# Fitting a nanobody to a YHYH domain-containing protein

The surface this nanobody covers is a patch of leucine, isoleucine and tryptophan side chains, bordered by polar loops and acidic residues. It belongs to a YHYH domain-containing protein from Bacteroidota.

Target sequence: MTHKNFIVTLFILTLFACSDDGEQNETTGASNTTTTSSNNSTSNNTSSVGGTDISILAEKFYYNSAVSVVVNDDNLVISAKDLPDHKSAYYNTNNPLYESYNEPNNPSFKLNPNNILEQDIVMTIPRFPKIDNSHESTPMGPMGVAVNSVAIFNQMAAPGDDILEELNTFDQYEGHPAPGGVYHYHIEPVWLTQTLGEDAFIGLLLDGFPVYGPVENSIRLTNEDLDDYHGHVHDTPEFPEGIYHYHITDELPWINGDGFYGTPGNITR

Starting nanobody: QLQLVESGGGLVQAGGSMRLSCAASRNIILYNLGWHRQAPGKQRELVAKIMGTDADYADSVKGRFTISRDNTKNTVYLQMNSLKVEDTAVYYCAAQLRNGPTVYWGQGTQVTVSS

Predicted complex (target, then binder):
Amino acid sequence: MTHKNFIVTLFILTLFACSDDGEQNETTGASNTTTTSSNNSTSNNTSSVGGTDISILAEKFYYNSAVSVVVNDDNLVISAKDLPDHKSAYYNTNNPLYESYNEPNNPSFKLNPNNILEQDIVMTIPRFPKIDNSHESTPMGPMGVAVNSVAIFNQMAAPGDDILEELNTFDQYEGHPAPGGVYHYHIEPVWLTQTLGEDAFIGLLLDGFPVYGPVENSIRLTNEDLDDYHGHVHDTPEFPEGIYHYHITDELPWINGDGFYGTPGNITR
Amino acid sequence: QLQLVESGGGLVQAGGSMRLSCAASRNIILYNLGWHRQAPGKQRELVAKIMGTDADYADSVKGRFTISRDNTKNTVYLQMNSLKVEDTAVYYCAAQLRNGPTVYWGQGTQVTVSS
């Protein structure tokens, strides 16, 4: 009787959402390579000095009770508890961050049988990431860590499950736990893009290249804007001279591409 | 900017069947998809929606209409059986990102059910 509480208005939002696709000119600053000219002024930049120093990103991991970053000479060590700073129906009901799921746009939500549990993820990644033409495949399980300690996963679940069937198990911030309590994001982590901005730095993949949200210079990106590894070279607020970085999009594979752009570091948990 | 194009509408006799299609300009796997309709002089109403693999229907069409999606073709369908004169309307395809604010609409396709 009550499940027939038919949702009447969920899709009736505005049809005037005139996209700002006319604002393309602000995003074409990707070739502002003059900001990266110091890297190319020395011959053999790719052979003598590695990539861009990413250590400025360490302070962006803001959820200090759940994630910390140690900057070493050649690497960053990210220790993450994989505990989101947002509410979830996957926290135990006694947890202050427990909240039952109630999203009008997704009334078919159903919990999977797992709960969020603290993890001991340790990711050791290059401080100076650079391209690796082997483009090693992204792993099953964590391929990176977001700024709120949460693991980032590629588009697949083991063993190649249909992610479409799992969409209704994602909570209101688009994460869910795996067995063992491993909470993670497969798609845009909407808590982060809502609170930090759609153009914000979101996290690091194992190769040390940063992940940014779906907007760059007020333009929502699509996969056509990105290379086979789901990224491109463009300036960002943190790297005004430019850096290779990944972007989240609303198209498969959402975060990652056909492999890592660079050489992945190590992860234990 | 996602574009949606409906097809398959037309004239059909009461009791008949019709299948509507909605082609999307790019991948729609993260989208909640729906069909709405607007009869002359009435407000637009939700007919059916599909979220992931779960479908839901207006009471007036339940048991007669089926929504489905083919993500390899970026297409959503509405199979309409046992059509009634009251089903006469312009039918619109809609898509909305999960938890996103923007709803994309097609231009609509006319369905006319004659007695």

All structures and binding effects described here are computed predictions, not laboratory measurements. Each mutant is built on and compared with the incumbent, the best design so far. Substitutions are always in the binder, and numbering runs sequentially along each chain, without an antibody scheme.

## CDR3 and the target's E174

Binder R98 forms a salt bridge with target E174, hydrogen-bonds to the backbone of target L167 and rests against both. Binder T102 has no steady contact. What does R98T+T102V do?

The calculation strongly disfavors it and finds no reliable pose. Threonine lacks arginine's reach and charge, a plausible cause, though the substitutions cannot be judged separately.

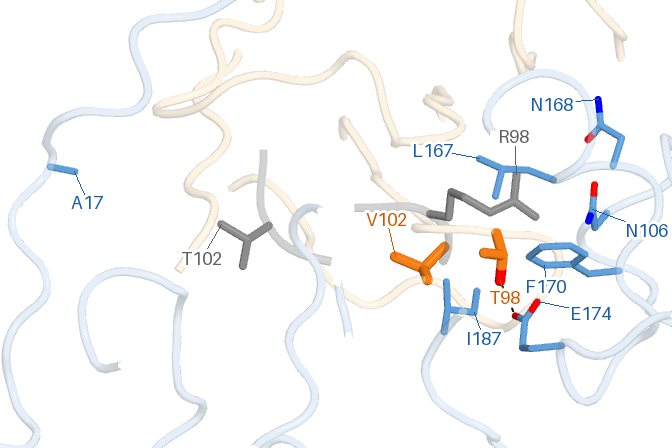
R98T+T102V, with old side chains gray, new ones orange and target residues, including L167 and E174, blue. Throughout, dashed lines are the polar contacts of just the one model drawn; a bond that most other predictions lack is treated as absent in the text.

How does G34M+R98L fare, enlarging a CDR1 glycine with no steady contact and placing leucine opposite target L167 and E174?

It underperforms in silico, and its placement is again uncertain. Leucine is hydrophobic like arginine's stem but cannot form the salt bridge. G34M may also contribute.

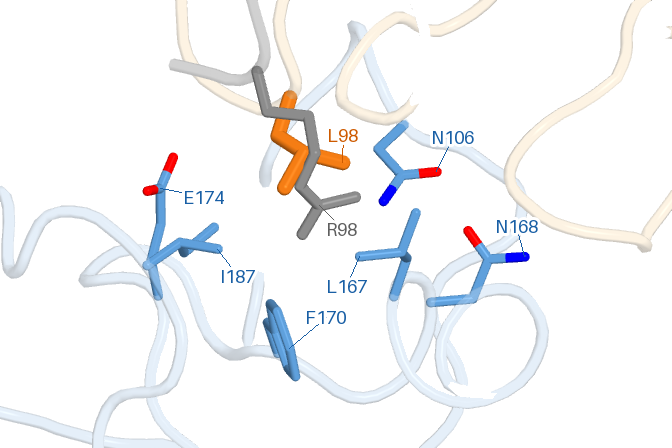
R98L near target L167, F170 and E174.

## CDR2 and the hydrophobic patch

Binder G52 only grazes target L164. What follows from G52L?

This mutant is expected to be a stronger binder and becomes the incumbent. L52 settles against target L167, probably burying more nonpolar surface. The pose shifts, so that binder T53 and D54 gain hydrogen bonds to target S108 and D54 meets target P107, while binder L97 leaves target D250.

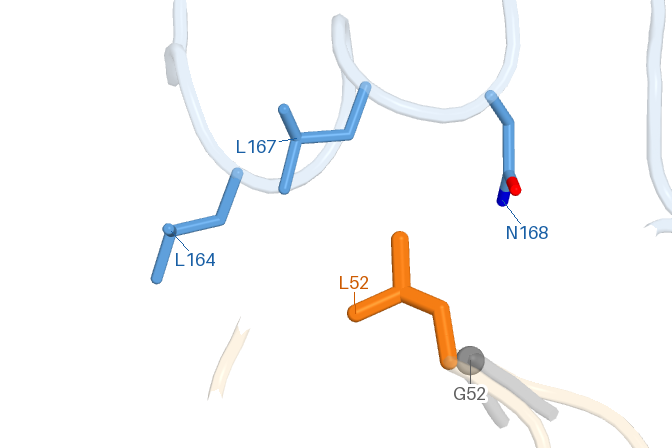
G52L near target L164, L167 and N168, with the old binder laid onto the new pose.

Binder T53 now hydrogen-bonds to target S108, while R98 still holds target L167 and E174. Where does T53E+R98Q lead?

It underperforms badly in silico, with no dependable pose. Glutamine can donate hydrogen bonds but is neutral, and glutamate adds negative charge against an acidic target. Either could be costly.

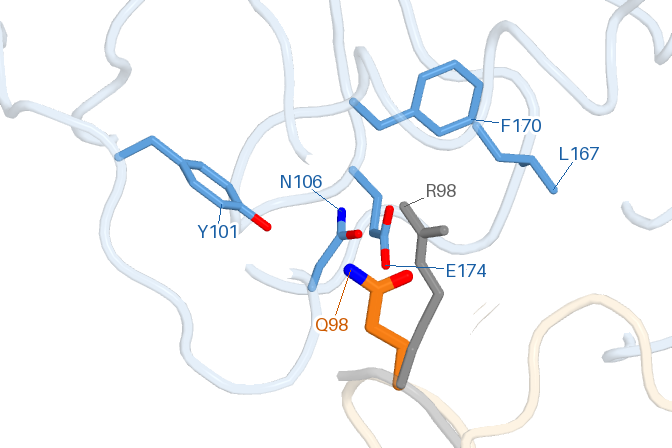
R98Q near target L167 and E174, with the mutant laid onto the earlier pose.

## CDR3 and the glutamates

Binder N99 hydrogen-bonds to target E174. What happens with N99D, similar in shape but charged?

A weaker binder is expected. D99 lies against target E103 and close to target E174, suggesting charge repulsion. The pose moves too, taking binder R26 off target T222 and E251 and toward the like-charged target R220.

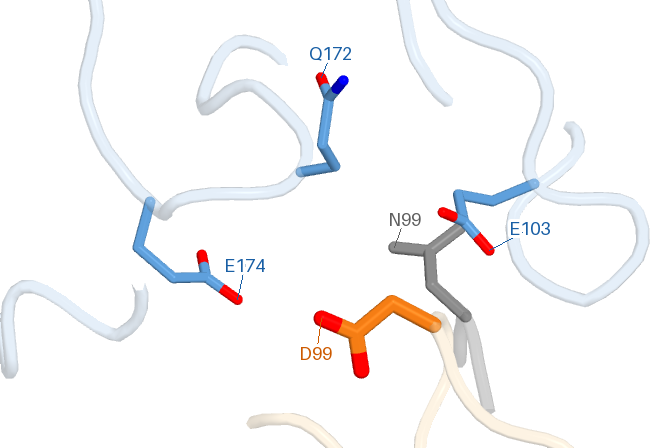
N99D near target E103, Q172 and E174, with the old binder laid onto the new pose.

Next door, binder G100 makes no steady contact. What about G100K?

The calculation favors it, and it joins G52L in the incumbent. In an adjusted pose, K100 forms salt bridges with target E188 and E198, which apparently outweigh the nearby positive charge of target R220.

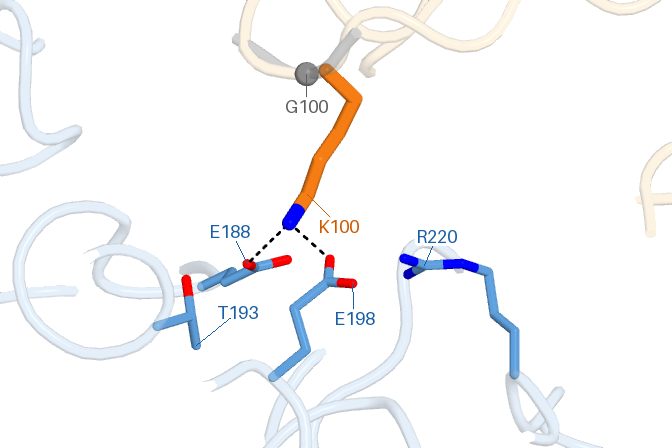
G100K with target E188, T193, E198 and R220.

Binder R98 retains its bonds to target E174 and the target L167 backbone. How does an aromatic ring, R98F, compare?

It is heavily disfavored by the calculation. F98 merely brushes target E174, and both polar bonds vanish. This lone substitution shows that the arginine itself matters in the model.

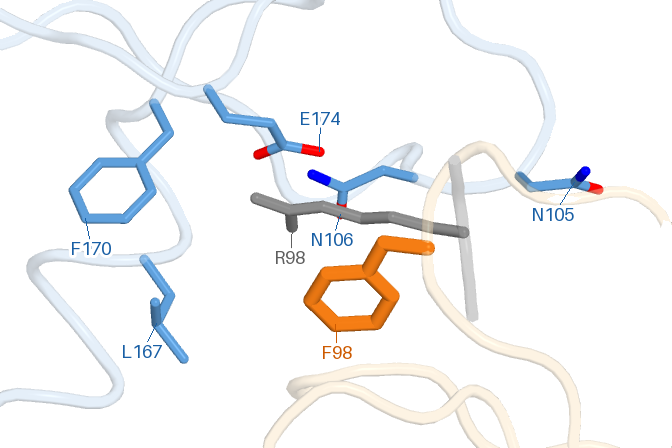
R98F beside target L167, F170 and E174.

And R98M, which offers those same partners a long, flexible side chain?

It underperforms in silico, though less severely. M98 makes only faint contact with target E174 and I187. Length alone seems insufficient without arginine's charged, hydrogen-bonding tip.

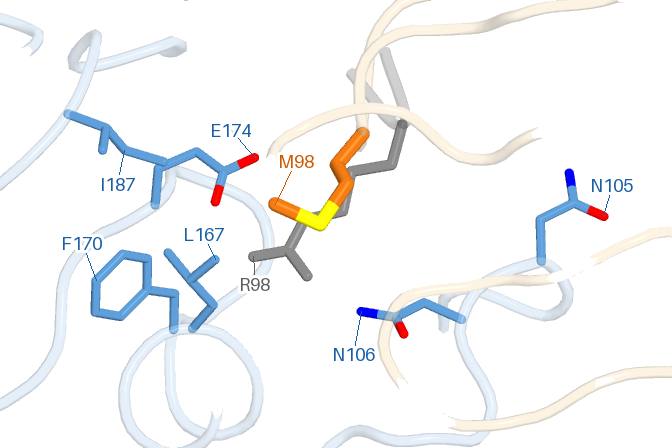
R98M beside target L167, E174 and I187.

## Across CDR1 and CDR2

Binder N32 hydrogen-bonds to the backbone of target N105. What comes of removing its side chain with N32G?

Predicted binding is about unchanged, so the incumbent stays. G32 skims target F11 and I12 in a shifted pose. New packing of binder K49 on target F11, and binder R98 on target E174, may offset the lost bond.

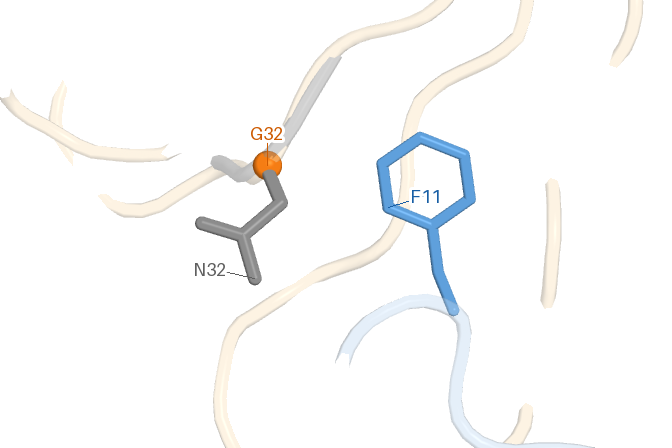
N32G near target F11, with the old binder laid onto the new pose.

Binder L30 nestles among target L167, I187, D250 and W254, while L52 touches target L167 and N168. How does L30M+L52F perform?

The pair is disfavored by the calculation. F52 keeps the same partners, but M30 loses target D250, and binder D54 loses some of its hold on target S108. The altered shapes may nudge the loops out of position, though neither can be blamed alone.

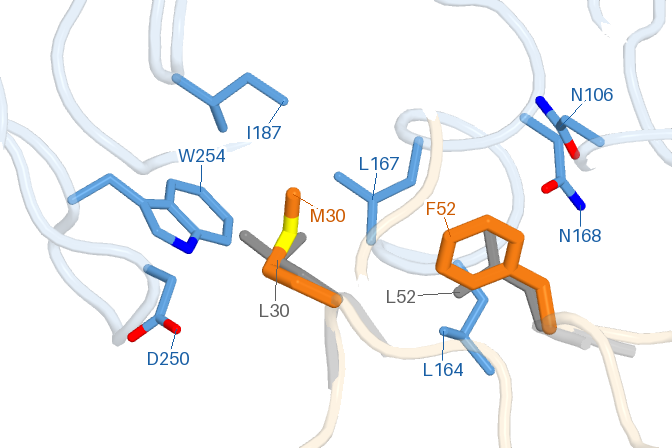
L30M+L52F near target L167, N168, I187 and W254, with the old binder laid onto the new pose.

Binder D54 lies against target P107 and S108 and hydrogen-bonds to the latter. Q96, in CDR3, has no steady contact. What does D54S+Q96K bring?

The mutant performs about equally in silico and is not kept. S54 scarcely reaches its old partners, and K96 just grazes target N105. The aspartate's contacts may be dispensable, or the lysine may compensate.

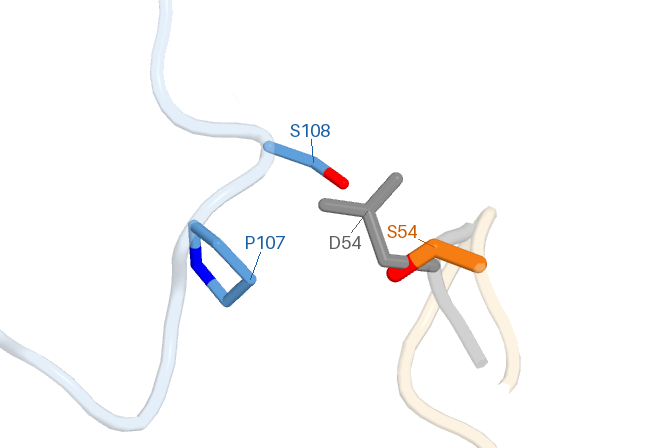
D54S with target P107 and S108.

Binder N27 leans on target E251. What is the effect of a positive charge here, N27K?

This mutant is expected to be a weaker binder. The pose shifts, and K27 still touches target E251 without forming a salt bridge. The contacts do not explain the decline.

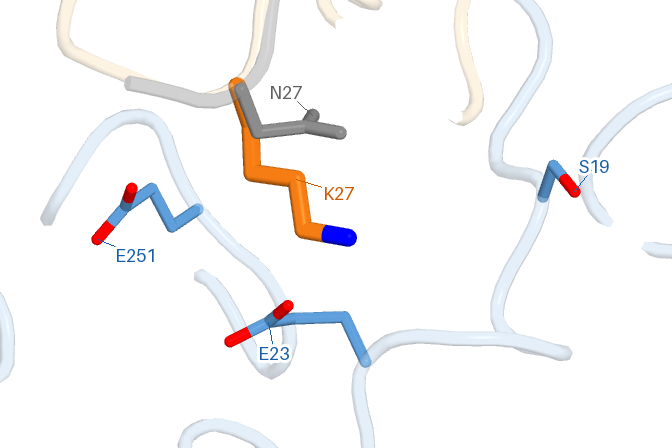
N27K near target S19, E23 and E251, with the old binder laid onto the new pose.

## The tip of CDR3

Binder K100 pairs with target E188 and E198. How does K100R compare?

The calculation sees little difference, and lysine stays. R100 makes the same salt bridges, still near target R220, suggesting that charge matters more than the exact shape carrying it.

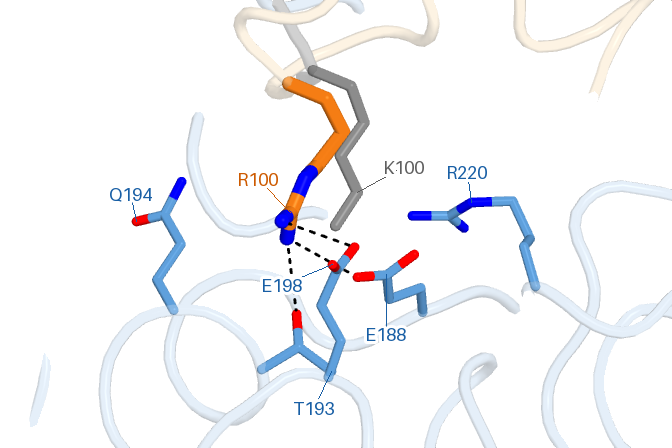
K100R with target E188, E198 and R220.

Binder N99 now rests on target V190, while A55 in CDR2 has no steady contact. What results from A55T+N99G?

It outperforms the incumbent in silico, and both substitutions are carried forward. T55 has no steady contact either, and G99 lightly brushes target E174, V190 and Q194. Binder R98 gains packing against target E174. Glycine's flexibility may help the loop settle, but its contribution is not isolated from that of A55T.

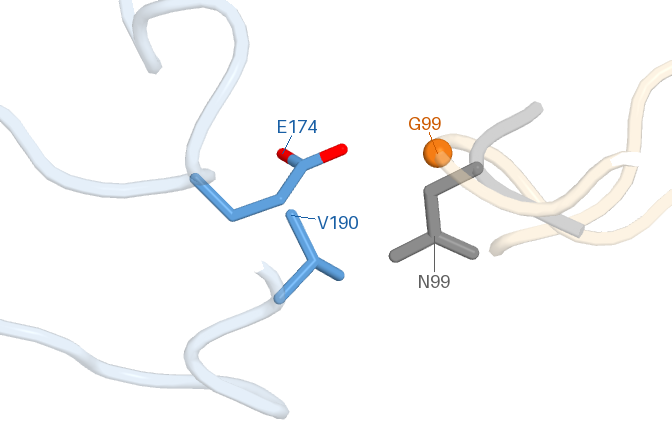
N99G with target E174 and V190.

With binder D54 against target P107 and S108, and K100 bridging target E188 and E198, what does D54S+K100Y do?

A much weaker binder is expected. S54 keeps a hydrogen bond to target S108. Y100 touches and hydrogen-bonds to both glutamates but cannot form salt bridges. Since D54S is tolerated alongside Q96K, losing the positive charge is the likelier cause, though unproven.

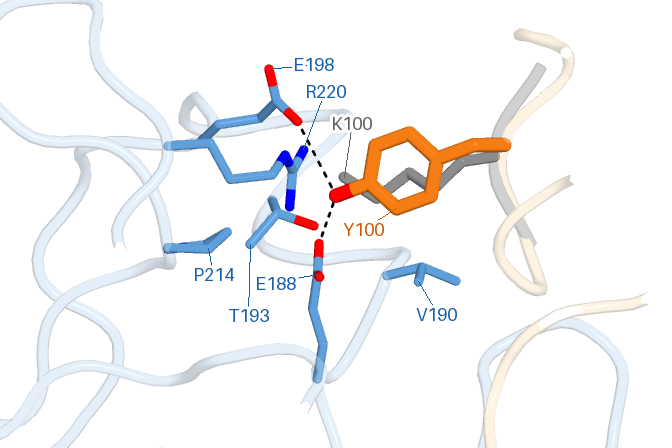
K100Y with target E188, V190, E198 and R220.

## The whole interface

The best design overall carries G52L+A55T+N99G+G100K. The calculation favors it by a wide margin over the start, with moderate confidence in its interface.

Final nanobody: QLQLVESGGGLVQAGGSMRLSCAASRNIILYNLGWHRQAPGKQRELVAKIMLTDTDYADSVKGRFTISRDNTKNTVYLQMNSLKVEDTAVYYCAAQLRGKPTVYWGQGTQVTVSS

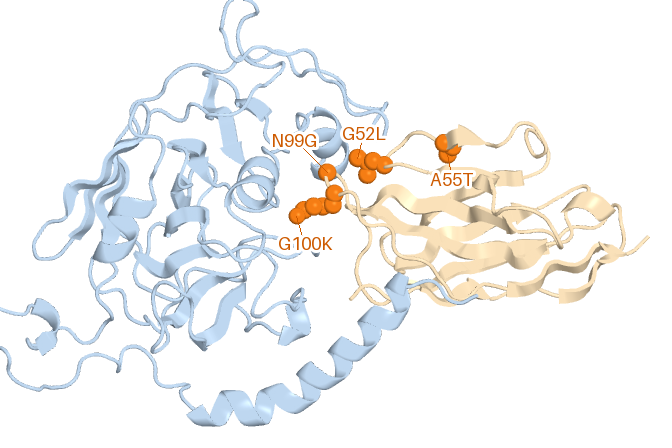
The final complex, with the target pale blue, the binder pale orange and side chains that differ from the start as orange spheres.

The predictions favor a binder that covers the hydrophobic patch and reaches the neighboring glutamates with positive charges. On the patch, that means leucines at binder positions 30 and 52, both against target L167. In CDR3, it means arginine at 98 for target E174 and the target L167 backbone, and lysine or arginine at 100 for target E188 and E198. Glycine at 99 is favored together with threonine at 55.

Around this core, binder R26 and Y31 engage target D250, although neither is varied here, and binder T53 and D54 hydrogen-bond to target S108. Binder N32 appears dispensable.

The predictions argue against neutral replacements at 98, aspartate at 99, the L30M+L52F pair and probably any loss of charge at 100. They also disfavor lysine at 27, so positive charge seems most useful where it can actually form a salt bridge.